# Design review: a nanobody against an Aspirillaceae-family cofactor biosynthesis protein

The target was a dinitrogenase iron-molybdenum cofactor biosynthesis domain-containing protein from Aquaspirillaceae.

Target sequence: MHIALTCQNRRTLSAHAGRCRHFLLTDGERFRSVELDISQTLRESMQGGDWSSHPLAGIEVLITAGVGAGLVQGLARHGIRTVISAQSLPASALAEWLADPQGRAAGHPESIGGGGSHCHF

Starting nanobody, numbered sequentially along the chain: QVQLVESGGGSVQAGGSLRLSCAASGYTASIAYIAWFRQAPGKGDERVAVIVISNGRTNYADSVKGRFTISQDNAKNTVYLQMNSLKPEDTALYYCASLSNDTDDGLELNWGQGTQVTVSS

Predicted starting complex, target first:
């Protein structure tokens, strides 16, 4: 399972996923930071271009404090489920989703999500 | 850093009970989530129980629902797994993992070394 969390200030979950440049990434065993170039924000990337070369290509879930409906639909076209969390800290948001990933489906209006519905950690 | 030490494993007859402990040390206030995993011979890792530390919310694998209970004692920085009605198929190495908020990198994952549980028929 490949998960990204918006984390623009490197401390808390970001409410503006489309403009976010800093993300925390995990495959269920390791964590790393990714900083996007200004031209590669999710908002810019959904306007066109080759997603397969994007630094976030391969993620299956995006966890964020906020996101616009247009971006949710854009991410869903690439097989990415968007999860909105009320938690301010990234580990808390991830923990809550991992403890009840099906409960968060009610707060995720568009995405059905592909495989990899369980986490390994 | 967070360190995790499991204890309470051992041998028991089918139908018996054991209580495992996951004692946390280090920066324990940062822990958002504790999970119990098991590794049975010839099988992959299975997440059997989780607890979200801030609100006590829990989730269980279907294979252990109704038999296992995860709980926390925050004064002792310890999470327990009460295992009742044990079956031979519960034989495994049981280990805990923590997901923590890290002020520098946002997330930290820690694993214990595990404690063996053996259930005889």

All structures and binding outcomes here were computed, and none was measured.

## 1. Binder positions 97 and 99

The first candidate changed A to S at position 97 and L to F at position 99, both in CDR3. The starting sequence, serving as the working design, had no reliable pose from which to read contacts. Against it, the pair was predicted to leave a poorer binder. Adding a hydroxyl and an aromatic ring did not settle the pose.

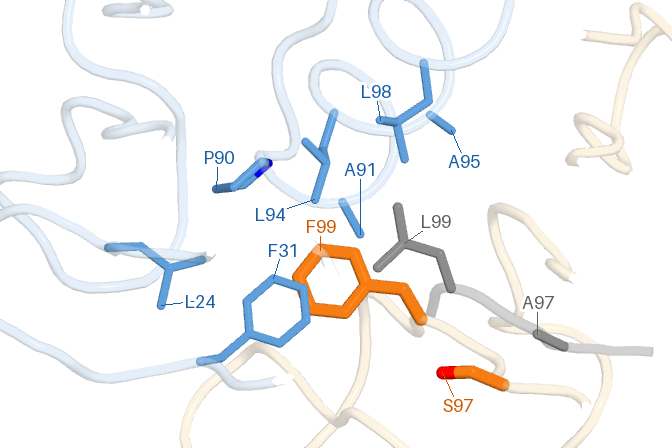
Binder changes A to S at 97 and L to F at 99 near target F31 and L94, with old side chains gray, new ones orange and target residues blue. Here and below, any dashes link polar atoms that lie close in one sampled model; only those that persist from model to model count as bonds in the text.

## 2. Binder positions 52 and 105

V to E at position 52 in CDR2 came with D to L at position 105 in CDR3, neither original residue having a known partner. The changes weakened predicted binding. They moved a negative charge between loops, but the placement stayed too uncertain to explain the loss.

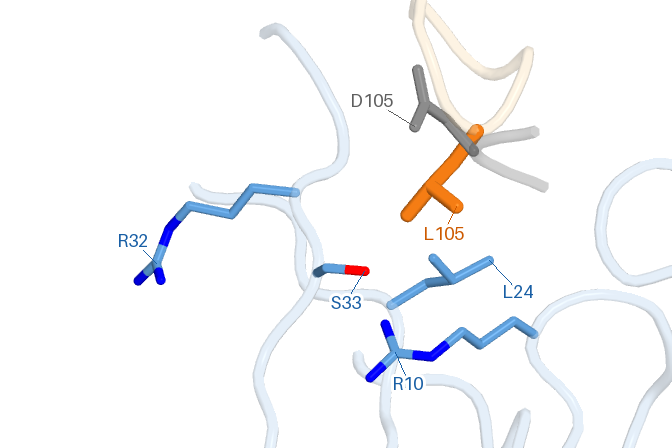
D to L at binder position 105, with target R10, L24 and R32.

## 3. Binder positions 106 and 107

G to S at position 106 and L to F at position 107 replaced CDR3 neighbours with no established contacts. The modelled hold was looser than the working design's. Both residues were bulkier, though no dependable pose showed whether that mattered.

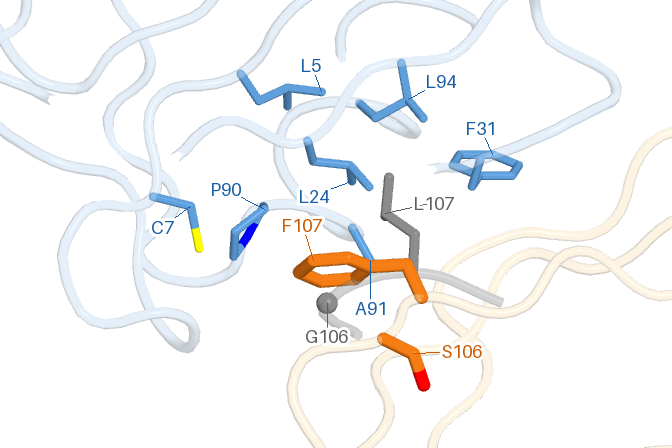
G to S at binder position 106 and L to F at 107, with target L24, F31 and P90.

## 4. Binder positions 101 and 109

This candidate changed N to A at position 101 and L to M at position 109, CDR3 sites with unresolved contacts. It was expected to bind worse. Alanine gave up the amide's hydrogen bonding, and the pose remained undetermined.

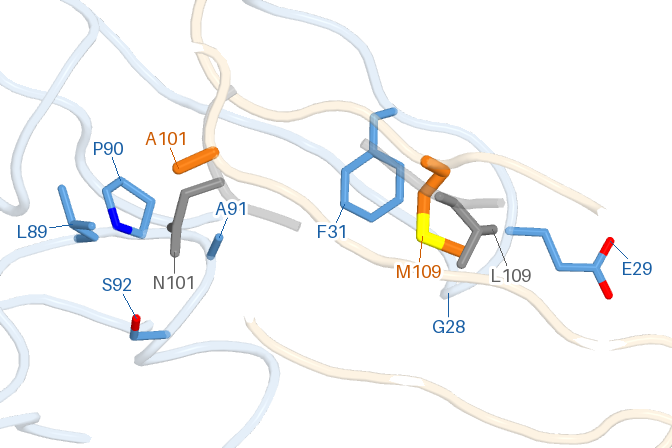
N to A at binder position 101 and L to M at 109, with target F31, A91 and S92.

## 5. Binder positions 101 and 109

N to D at position 101 accompanied L to M at position 109, at the same unplaced sites. The pair was predicted to leave a poorer binder than the working design. Aspartate kept asparagine's shape while adding charge, but no reliable contacts emerged, and the shared methionine could also have been responsible.

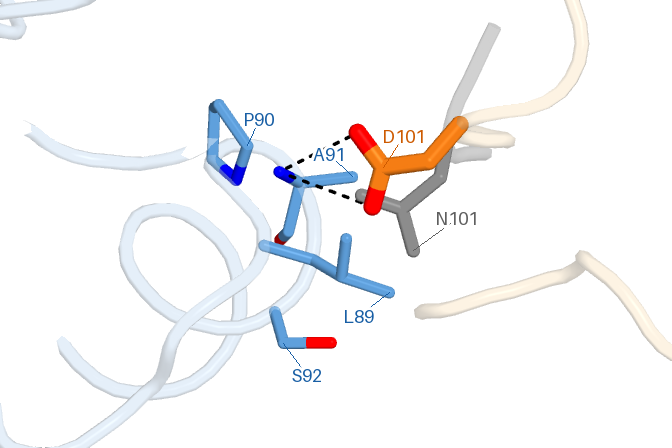
N to D at binder position 101, with target L89, A91 and S92.

## 6. Binder positions 59 and 101

N to P at position 59 in CDR2 and N to L at position 101 removed amides whose partners were unknown. Computed binding weakened, still without a trustworthy pose. Every replacement of N101 so far had accompanied a loss, hinting that its amide mattered, though none was tested alone.

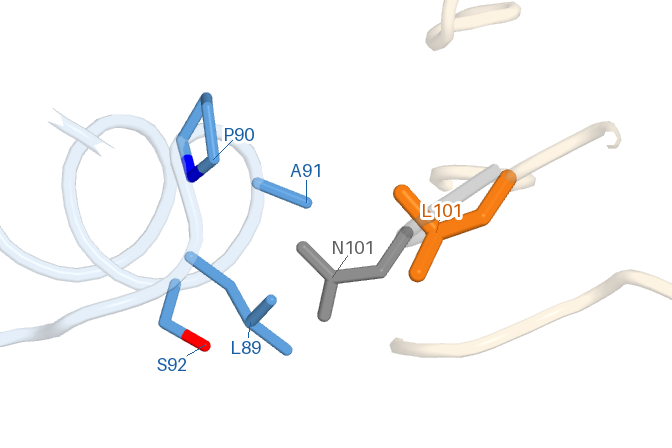
N to L at binder position 101, with target L89, A91 and S92.

## 7. Binder positions 33 and 99

Y to K at position 33 in CDR1 came with L to W at position 99, neither site having defined contacts. The predicted hold became looser. One site traded a ring for a charge and the other grew, but the uncertain pose offered no explanation.

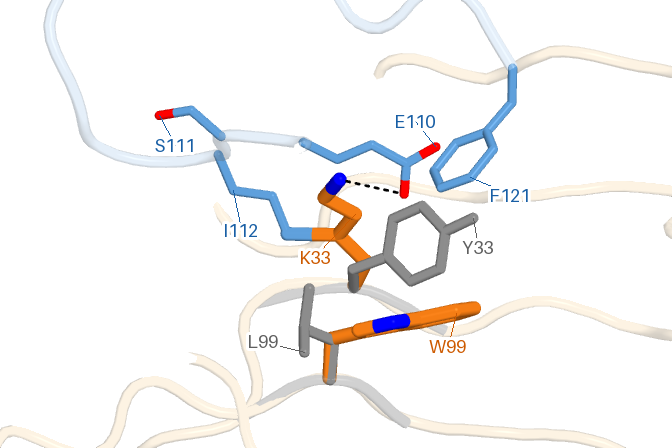
Y to K at binder position 33 and L to W at 99 near target I112 and F121, with the earlier binder laid onto the candidate's pose.

## 8. Binder positions 57 and 59

R to E at position 57 and N to T at position 59 altered CDR2 residues without assigned partners. With these changes, the binder was expected to bind worse. The charge reversal was a possible cause, although no credible pose supported it.

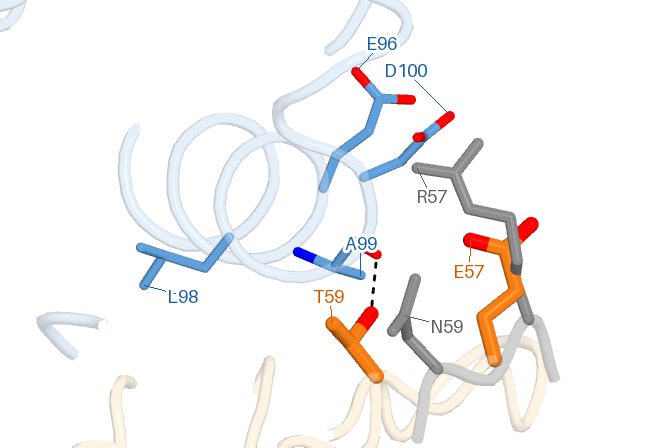
R to E at binder position 57 and N to T at 59, with target E96, A99 and D100.

## 9. Binder positions 29 and 101

A to P at position 29 in CDR1 joined N to D at position 101, where contacts were likewise unknown. The pair was predicted to leave a poorer binder. The pose stayed unresolved, and the result again fitted a preference for asparagine at 101.

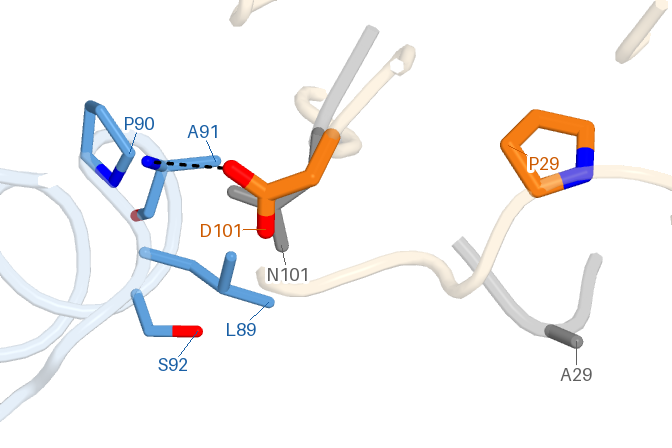
A to P at binder position 29 and N to D at 101, with target L89, A91 and S92.

## 10. Binder positions 54 and 100

S to H at position 54 in CDR2 and S to G at position 100 in CDR3 replaced serines with no identifiable partners. The changes greatly improved predicted binding, and this candidate became the working design.

A credible pose appeared. Binder H54 lay against target Q87, S92 and E96 and formed a hydrogen bond to E96, while binder G100 only grazed target A91. Histidine's longer reach and polar ring probably suited this polar patch, though the changes were not separated.

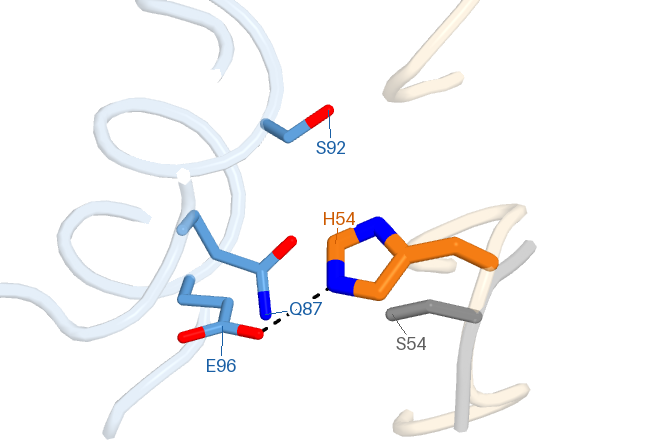
S to H at binder position 54, with target Q87, S92 and E96.

## 11. Binder positions 105 and 106

This candidate changed D to Q at position 105 and G to V at position 106. Binder D105 had rested on target F31, and G106 had brushed target L24. The modelled hold was far looser than the working design's.

Binder Q105 found no lasting partner, while V106 met target L24 and P90. Binder N59 gained contact with target A99, but framework R47 lost its hydrogen bond to the target's L98 backbone. A branched residue may have distorted a loop that relied on glycine's flexibility.

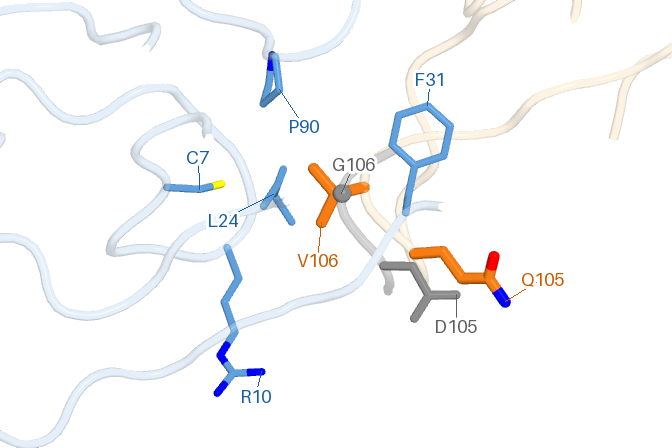
D to Q at binder position 105 and G to V at 106, with target L24, F31 and P90.

## 12. Binder positions 105 and 107

D to E at position 105 came with L to A at position 107. Binder D105 had touched target F31, and L107 had covered target L24, F31, P90 and A91. The candidate was expected to bind much worse, and it had no reliable pose. Alanine was probably too small for that nonpolar patch, though the longer acid may have contributed.

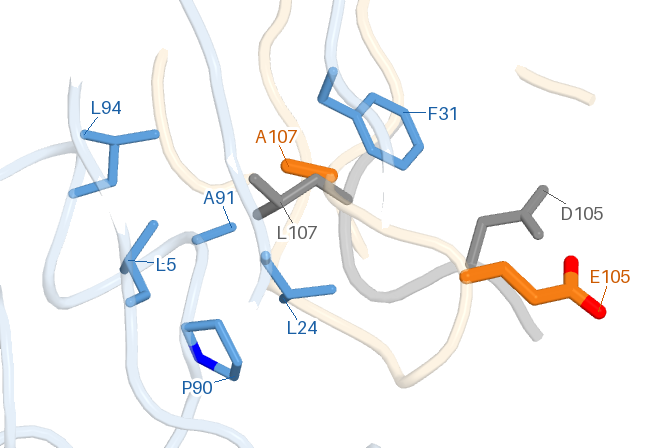
D to E at binder position 105 and L to A at 107 near target L24, F31 and P90, with the candidate laid onto the earlier pose.

## 13. Binder positions 29 and 107

A to P at position 29 was paired with L to V at position 107. Binder A29 had no persistent contact, while L107 sat on the same nonpolar patch. The pair was predicted to leave a better binder and was carried forward.

Binder P29 stayed off the target, and V107 kept target F31, P90 and A91. Binder A32 reached target S92, F37 met target F121, and Y33 gained a hydrogen bond to the F121 backbone. Binder D105 left target F31, and L109 left target E29 and R30. The shorter valine may have let the binder reseat, or proline may have stiffened CDR1.

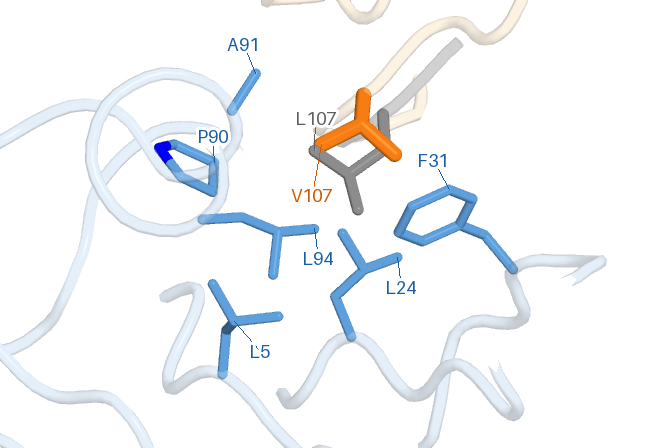
L to V at binder position 107, with target F31, P90 and A91.

## 14. Binder positions 100 and 109

G to Y at position 100 and L to E at position 109 replaced a residue skimming target A91 and another packed against target F121. Predicted binding weakened sharply, and the pose became unreliable. Tyrosine may have crowded the target helix, while glutamate probably made a poor partner for the F121 ring.

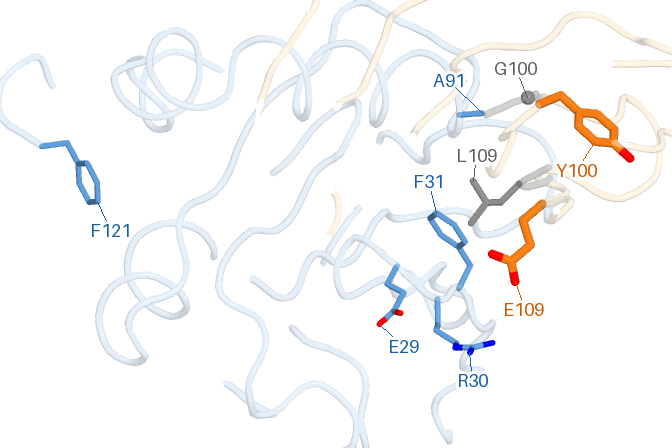
G to Y at binder position 100 and L to E at 109, with target E29, A91 and F121.

## 15. Binder positions 33 and 103

Y to F at position 33 accompanied T to F at position 103 in CDR3. Binder Y33 had contacted target A95, L98 and F121, with a hydrogen bond to the F121 backbone, while T103 had grazed target R11. The computed hold became far looser.

The pose shifted, putting binder F33 on target L94, A95 and L98, and F103 on target L24 and P90. Binder F37 left target H120 and F121 for E29, which binder D45 also approached despite their like charges. Losing the hydroxyl may have released an anchor, or the new ring at 103 may have displaced the binder.

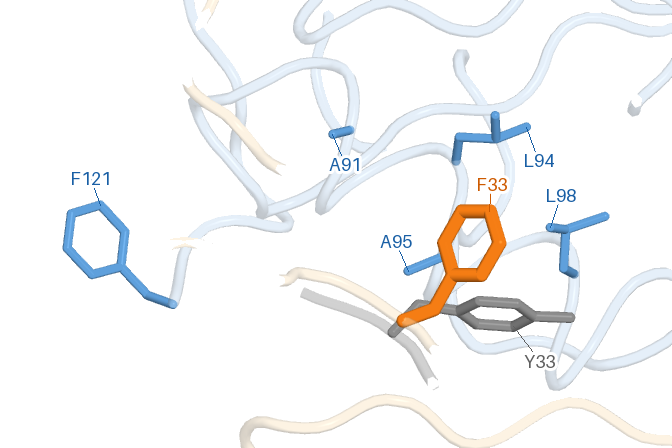
Y to F at binder position 33, with target A95, L98 and F121.

## 16. Binder positions 100 and 105

G to S at position 100 restored the starting residue, alongside D to Q at position 105. Binder G100 and D105 had only brushed target A91 and L24, respectively. The candidate was expected to bind better and became the working design.

Both contacts stayed marginal. Elsewhere, binder N101 gained a hydrogen bond to the target's S92 backbone and R57 reached target A99, although binder R47 neared the similarly charged target R104. The benefit was probably indirect, through loop shape. The result also pointed toward H54 in candidate 10 and V106 in candidate 11 as the influential changes, though the backgrounds differed.

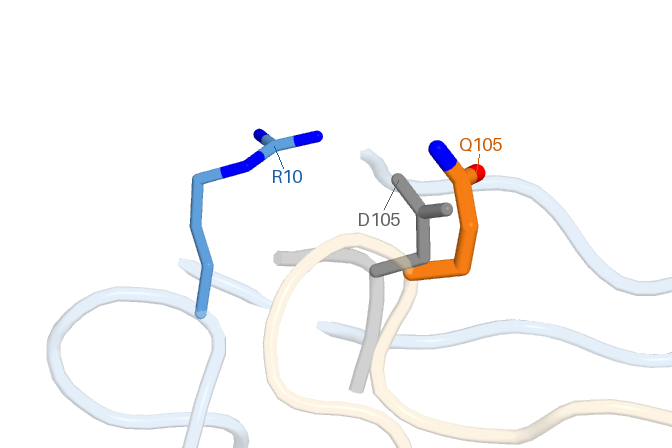
D to Q at binder position 105, with target R10.

## 17. Binder positions 33 and 59

Y to F at position 33 came with N to L at position 59. Binder Y33 had contacted target A95, L98 and F121, and N59 had lain against target A99; they formed hydrogen bonds to the F121 and A99 backbones, respectively. The pair was predicted to leave a far poorer binder than the working design.

Binder F33 kept its packing, L59 only skimmed target L98 and A99, and both bonds disappeared. Binder L99 gained target A91, but F37, V50 and V52 each lost a contact. Nonpolar replacements probably could not compensate for the missing backbone bonds.

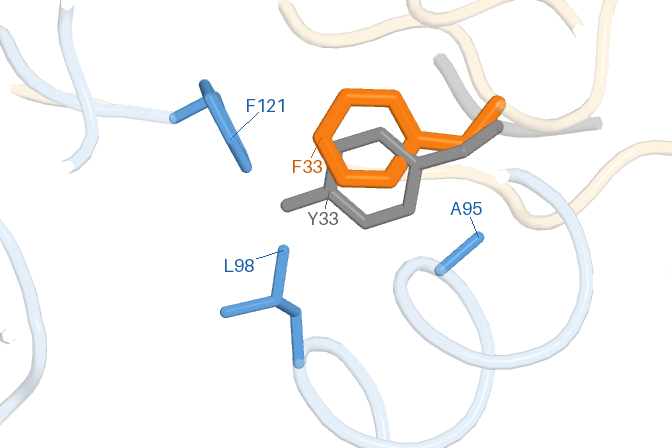
Y to F at binder position 33, with target A95, L98 and F121.

## What the predictions favored

Candidate 16 was the best overall, with a confidently modelled interface and far better predicted binding than the start. It carried P29, H54, Q105 and V107.

Final sequence: QVQLVESGGGSVQAGGSLRLSCAASGYTPSIAYIAWFRQAPGKGDERVAVIVIHNGRTNYADSVKGRFTISQDNAKNTVYLQMNSLKPEDTALYYCASLSNDTDQGVELNWGQGTQVTVSS

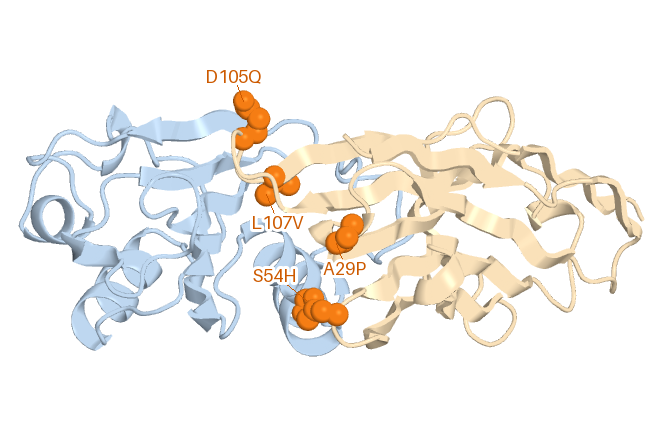
The whole final complex, with the target pale blue, the binder pale orange and side chains differing from the start as orange spheres.

The predictions favored polar anchors along the target helix spanning P90 to A99. Binder N101 formed hydrogen bonds with target A91 and S92, H54 with E96, and N59 with the A99 backbone, while binder R57 made a salt bridge to target D100. At the target's C-terminus, binder Y33 and R47 bonded to the F121 backbone.

Nonpolar side chains supplied the packing. Binder V107 covered target L24, F31, P90 and A91, and binder L99 met F31, L94 and F121. Binder V50 and V52 lay along the helix, while F37, L109 and W111 gathered around target H120 and F121.

Since changes always came in pairs, individual preferences remained inferences. The models favored keeping the hydroxyl at binder position 33, amides at 59 and 101, small residues at 100 and 106, and a medium aliphatic side chain at 107. They argued against an acid at 109 and against trading backbone hydrogen bonds for extra hydrophobic bulk.